Engineer: How does a small helical protein grip a surface where greasy methionines and aromatic rings lie among aspartates and exposed loop backbone? That is the problem at this site on a bacterial DUF1579 domain-containing protein.

The target sequence is: MSTASMSSTQTRDEEETGMGTRPVPEHQWLQKLVGEWRVETEMTTGPGQPAHRSEGTERVTSPGGLWAFAEGRAAMPDGTAMDHFSALGYDVSFREYRGCWFASMSSHLWKQTGTLSADGRVMTLDCVGPSMTRDGETANYRDVIEILDEDHRTLTSYGQDDDGHWHEFMKARYTRV

The starting minibinder, of 77 residues, is: MKRKLTPEERRKRDFLRSFLREQREALRELKRKGKKIPPPFLPYLAGMMMMYSGAFPDDEVREAKAEARRIAREARR

Backbone model:
Amino acid sequence: MSTASMSSTQTRDEEETGMGTRPVPEHQWLQKLVGEWRVETEMTTGPGQPAHRSEGTERVTSPGGLWAFAEGRAAMPDGTAMDHFSALGYDVSFREYRGCWFASMSSHLWKQTGTLSADGRVMTLDCVGPSMTRDGETANYRDVIEILDEDHRTLTSYGQDDDGHWHEFMKARYTRV
Amino acid sequence: MKRKLTPEERRKRDFLRSFLREQREALRELKRKGKKIPPPFLPYLAGMMMMYSGAFPDDEVREAKAEARRIAREARR
């Protein structure tokens, strides 16, 4: 007799169903990100050069159970540190994952729209940011979070070139501490 | 009168200038040897400019962006 026993299961009485007090599955997904993480980052470098590797940390909390709020610190190639921050939530009114990312080195707020795969393993965060090669113009960027297991995930960053092709330029591997 | 860069701003500017010089030299070496330009070259250039875009006064950023654009144009046929 497995879990079918009169386990005081997830069956609820009607008193517990209040509007706005119960998280939806999209908010529960965000809890997979919560915790303290060691981060190993690899960036593609110029032609004929070895990949640049760095280490960092990230701590994620869940304000109100509705968000994933991340604070991180990473070593920059110039020998300095960068603090970075992000928030990812699910807006029930718009039925949409929405987030942002910013860092101590840049005044640009990266606004992100997220799409979760049907199996819940892949979150794709699309955003528009400044073109780094066309002054005053924008370009498309994408971050992809892949859940590998309870203690491992990856973040892969892509930039779209002027011909519309996506190219990976960074991959970070997260290990829960 | 222009404001002096802080030591941290100067370090980041010097790093970015050195990085762009290295990218241009690497690109020209590949072209001289008739070798293909690896697909990640331009995304990596863009990513590095993205990370450093807010680190300097406007005229220093403008110059670096212009150099990155020249490198990107040279990389295309």

Analyst: It has to cover the nonpolar patches while leaving polar groups with water or a partner. The structures and binding effects here are a prediction model's presumably reasonable guesses, not measurements. Each trial mutates the best design so far, called the reference, and is compared with it.

Engineer: Trial 1 is A26->Y, in the binder's first helix. What happens?

Analyst: A26 rests against target P47. Predicted affinity is about the same with tyrosine, so the reference stays. Y26 finds no steady partner, and elsewhere binder M48 gains target M43 while binder L30 and P40 lose contacts. The ring apparently adds nothing useful.

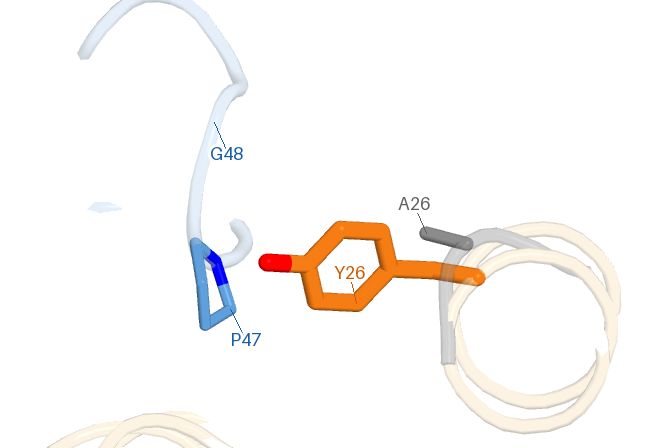
A26->Y near target P47 and G48, with the old side chain gray, the new one orange and target residues blue. The close-ups each come from a single predicted structure, whose polar contacts are dashed; only those that persist from model to model count as bonds in the text.

Engineer: What about trial 2, Y44->F in the second helix?

Analyst: Y44 lies against target M43, T44 and T45. The mutant scores level with the reference and is not kept. Phenylalanine touches the same residues, suggesting that the ring suffices in this design.

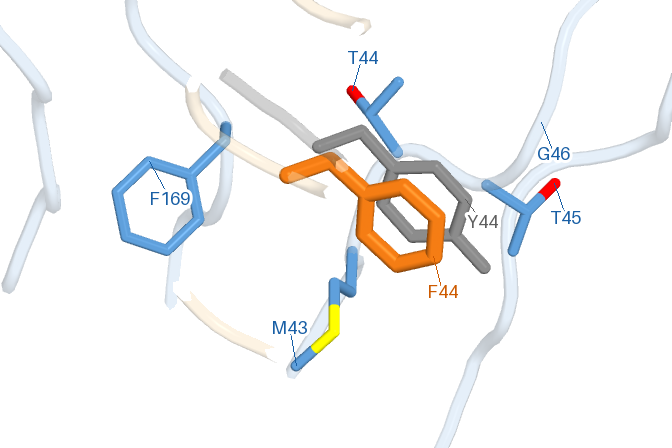
Y44->F beside target M43, T44, T45, G46 and F169.

Engineer: Trial 3 combines P43->V, M50->A and K65->L.

Analyst: In the second helix, P43 touches target F169, and M50 touches target W110 and Y141. K65, in the third, has no steady partner. The combination is computed to be strongly favorable and becomes the reference. V43 sits against target G159, D161 and H167, A50 against W110 and M132, and L65 against M132. Binder F19, P40 and Y44 also gain contacts, while K12, A26 and L30 lose some. Better nonpolar packing may explain the gain, but no single mutation can take the credit.

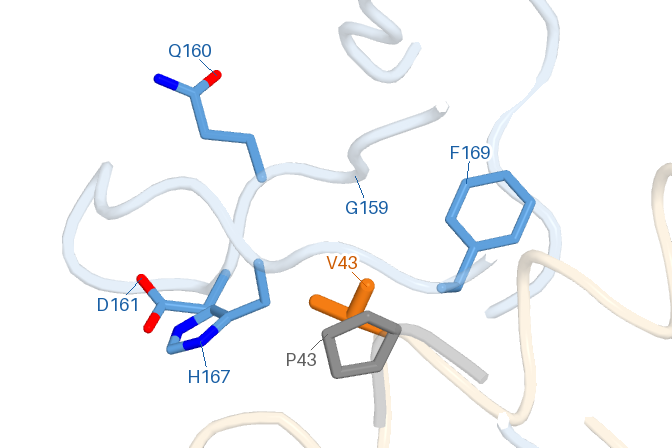
P43->V among target G159, Q160, D161, H167 and F169.

Engineer: How does R69->Y, in the third helix, fare in trial 4?

Analyst: R69 lies along target T133, R134 and D135, forming a salt bridge with D135 and a hydrogen bond to the S131 backbone. Tyrosine is predicted to weaken binding greatly, so arginine stays. The mutant cannot be placed reliably on the target. Probably a rigid, neutral ring cannot replace arginine's reach and charge.

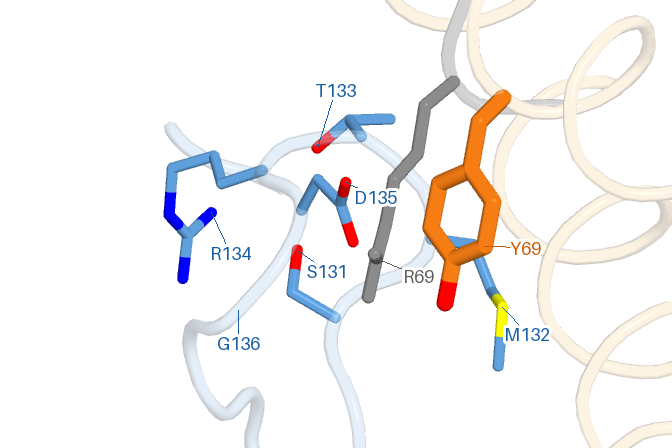
R69->Y beside the target stretch from S131 to G136.

Engineer: Trial 5 is V43->E.

Analyst: V43 contacts target G159, D161 and H167. Glutamate scores far below the reference and is dropped. It still touches G159 and H167, but brings its negative charge close to D161, so repulsion is a likely cause.

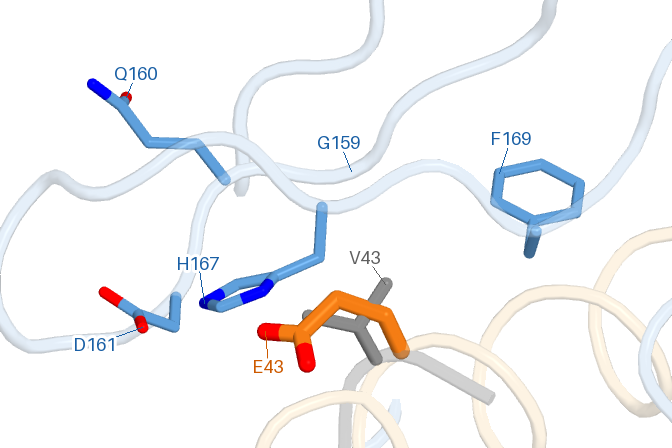
V43->E with target G159, Q160, D161, H167 and F169.

Engineer: Trial 6 makes Y44->F in the current reference. What is the result?

Analyst: Here Y44 covers target T44, T45, G46, P47 and F169. Predicted affinity is much lower, and tyrosine is retained. No dependable bound arrangement emerges. The same mutation was neutral earlier, so the hydroxyl's value seems to depend on its surroundings, though the contacts do not show why.

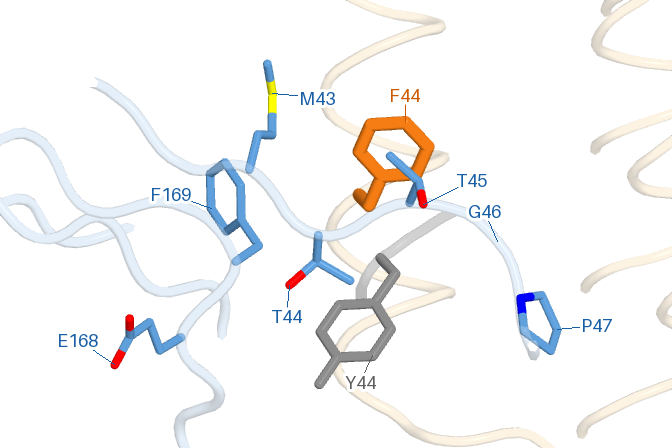
Y44->F with target M43 through P47, E168 and F169.

Engineer: And trial 7, F56->L, in the loop after the second helix?

Analyst: F56 has no steady contact with the target. Leucine is predicted to strengthen binding, and this design becomes the reference. L56 only grazes target M105. Binder K12 moves its hydrogen bond from target T80 to the A81 backbone, while binder A50 and S53 loosen their contacts. These small shifts do not clearly explain the gain.

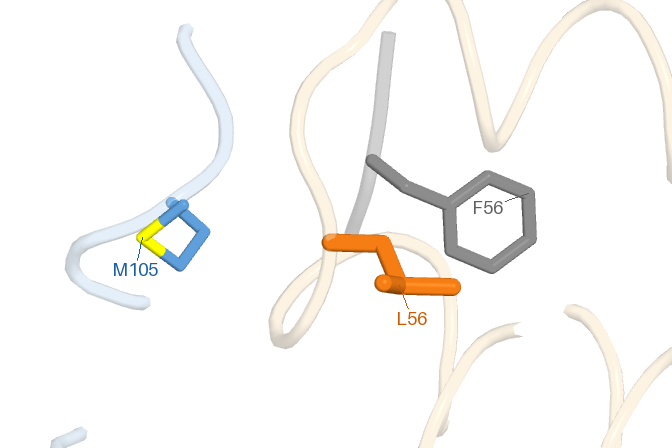
F56->L near target M105.

Engineer: Trial 8 is A50->E.

Analyst: A50 only brushes target W110 and M132. The mutation is computed to be roughly neutral, so alanine remains. E50 reaches target W110 and Y141, as the original methionine did. There appears to be room, but the cost of taking a carboxylate out of water may offset the added packing.

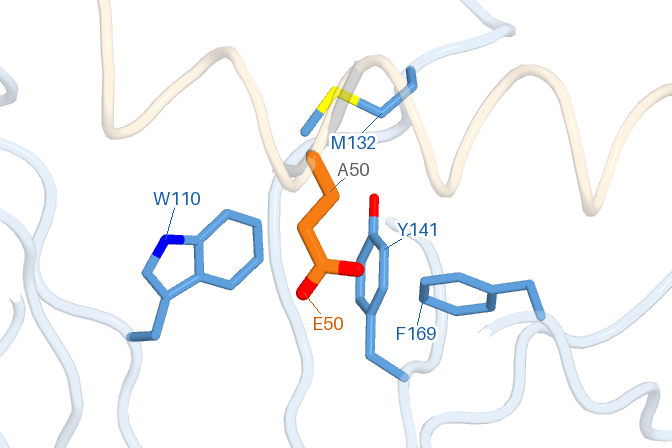
A50->E among target W110, M132, Y141 and F169.

Engineer: What comes of Y44->Q, S53->E and D58->E in trial 9?

Analyst: Y44 covers target T44 through P47 and F169. S53, in the second helix, lightly touches target S106, W110 and M132, and D58, in the third, has no steady partner. Predicted affinity is essentially unchanged, and the reference stands. Q44 keeps T44, T45 and F169 and hydrogen bonds to the target's E168 backbone. E53 and E58 hydrogen bond to target S106 and S107, respectively. Such bonds may do little more than replace bonds to water.

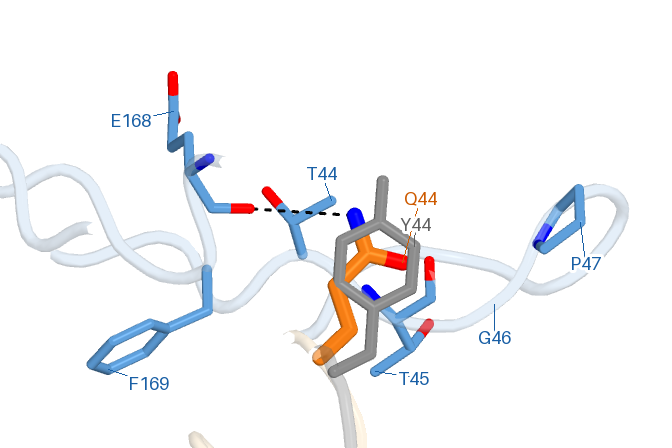
Y44->Q beside target T44 through P47, E168 and F169.

Engineer: Trial 10 combines P57->R, L65->Y and R69->V.

Analyst: Loop residue P57 skims target M105, L65 rests on target M132, and R69 holds the target loop from S131 to D135. The set is computed to be strongly unfavorable and is discarded. The binder shifts: R57 has no steady partner, Y65 still meets M132, and V69 just grazes it. Binder R11 and K12 also lose hydrogen bonds to the target backbone. Losing R69 is a plausible cause, given trial 4, but is not isolated here.

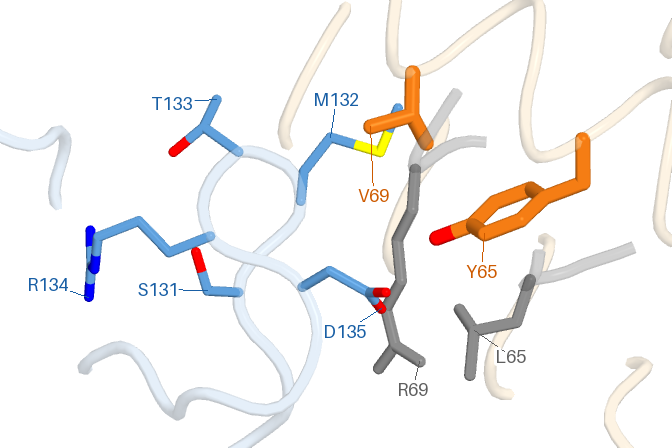
R69->V and L65->Y beside target S131 through D135.

Engineer: What about V43->F, Y44->F and Y52->F in trial 11?

Analyst: V43 sits at target G159, D161 and H167, and Y44 at target T44 through P47 and F169. Y52, on the same helix, contacts target M76, P77 and D78, hydrogen bonding to both the side chain and backbone of D78. This design scores far below the reference and is set aside. Its placement on the target is uncertain. Crowding at 43 or either missing hydroxyl could be responsible.

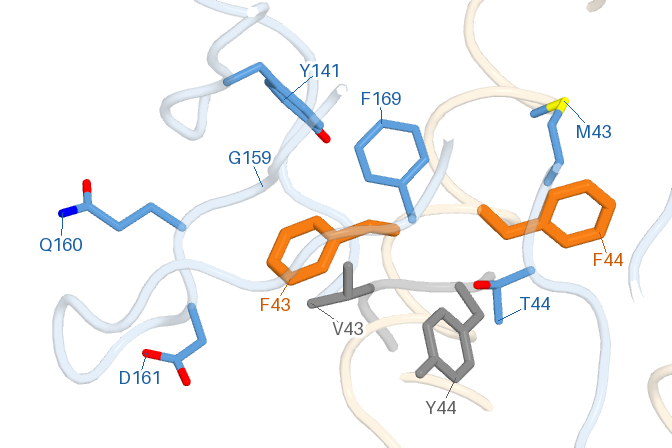
V43->F and Y44->F with target M43, T44, Y141, G159 through D161 and F169.

Engineer: Trial 12 is Y44->Q alone.

Analyst: Y44 again starts against target T44 through P47 and F169. Glutamine scores about even with the reference and is not adopted. It touches T44 and F169 and hydrogen bonds to the target's E168 backbone, which may compensate for the lost ring. Phenylalanine has no polar group, so perhaps one matters here in the designs descended from trial 3.

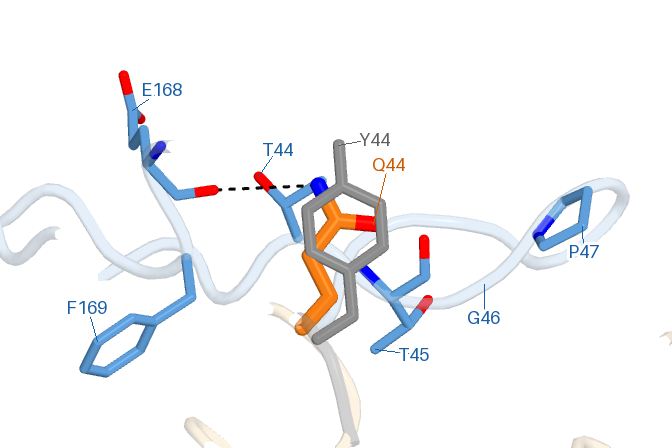
Y44->Q near target T44, T45, G46, P47, E168 and F169.

Engineer: Trial 13 mutates each helix, with K12->V, L45->N and D58->H.

Analyst: K12 leans on target T80 and hydrogen bonds to the A81 backbone. L45 scarcely reaches target T133, and D58 has no steady contact. Together the mutations are predicted to weaken binding sharply, and none is kept. There is no trustworthy bound structure to inspect. Valine cannot make lysine's side-chain hydrogen bond, and asparagine may destabilize the second helix, but the effects cannot be separated.

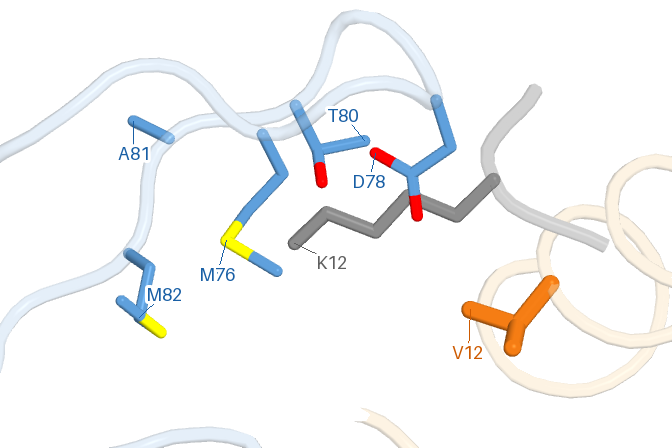
K12->V near target M76, D78, T80, A81 and M82.

Engineer: How does V43->H do in trial 14?

Analyst: Valine's partners are still target G159, D161 and H167. Predicted affinity is lower with histidine, so valine stays. H43 hydrogen bonds to D161 and H167, and binder A50 and M51 gain contacts, but binder F19, P38 and P40 lose theirs with target T45, P47 and H167. The larger polar ring may make its bonds at the expense of the surrounding fit.

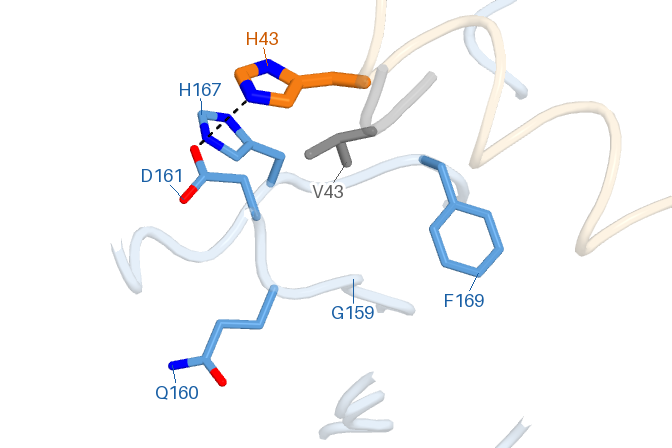
V43->H among target G159, Q160, D161, H167 and F169.

Engineer: Trial 15 is F15->K, in the first helix.

Analyst: F15 lies against target H52, P77 and D78. Lysine is computed to be highly unfavorable, so the reference is unchanged. The prediction settles on no reliable complex. Although D78 offers an opposite charge, this patch probably suits a flat ring that can cover histidine and proline.

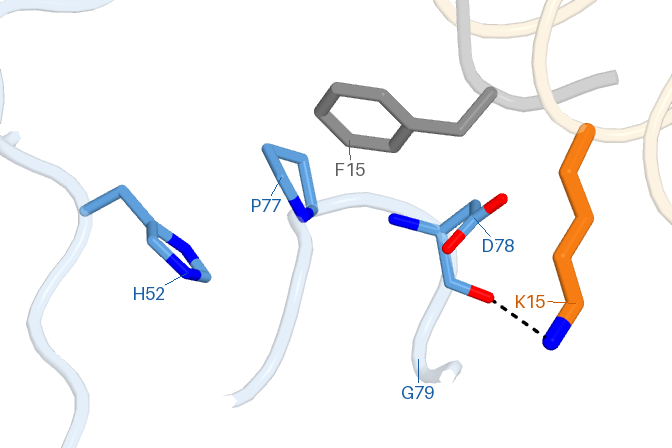
F15->K beside target H52, P77, D78 and G79.

Engineer: Which design is best overall?

Analyst: The one from trial 7, carrying P43->V, M50->A, F56->L and K65->L. It scores far above the start, and its interface is predicted with confidence.

Its sequence is: MKRKLTPEERRKRDFLRSFLREQREALRELKRKGKKIPPPFLVYLAGMMAMYSGALPDDEVREALAEARRIAREARR

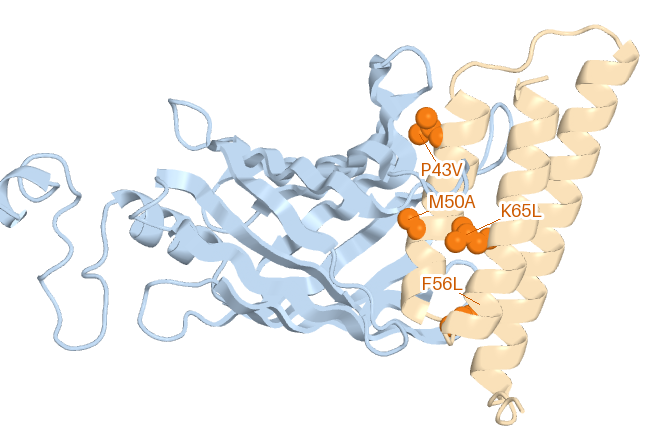
The final complex, with the target pale blue, the binder pale orange and side chains that differ from the start as orange spheres.

Engineer: So what does this target want from a binder?

Analyst: The predictions favor an aromatic ring at binder position 15 against target H52 and P77, a compact nonpolar residue at 43 beside target G159 and D161, and arginine at 69 for target D135 and the S131 backbone. At 44, tyrosine or glutamine serves, while phenylalanine depends on context.

The modelled interface also places binder M48 and M51 on target M43 and P77, binder Y52 on target D78, binder K12 at the target's A81 backbone, and binder L65 on target M132, though no trial isolates their contributions. Position 50 accepts alanine or glutamate.

The predictions argue against negative charge or bulk at 43, lysine at 15, and giving up arginine at 69. They favor preserving the close nonpolar fit and existing polar anchors over simply adding hydrogen bonds.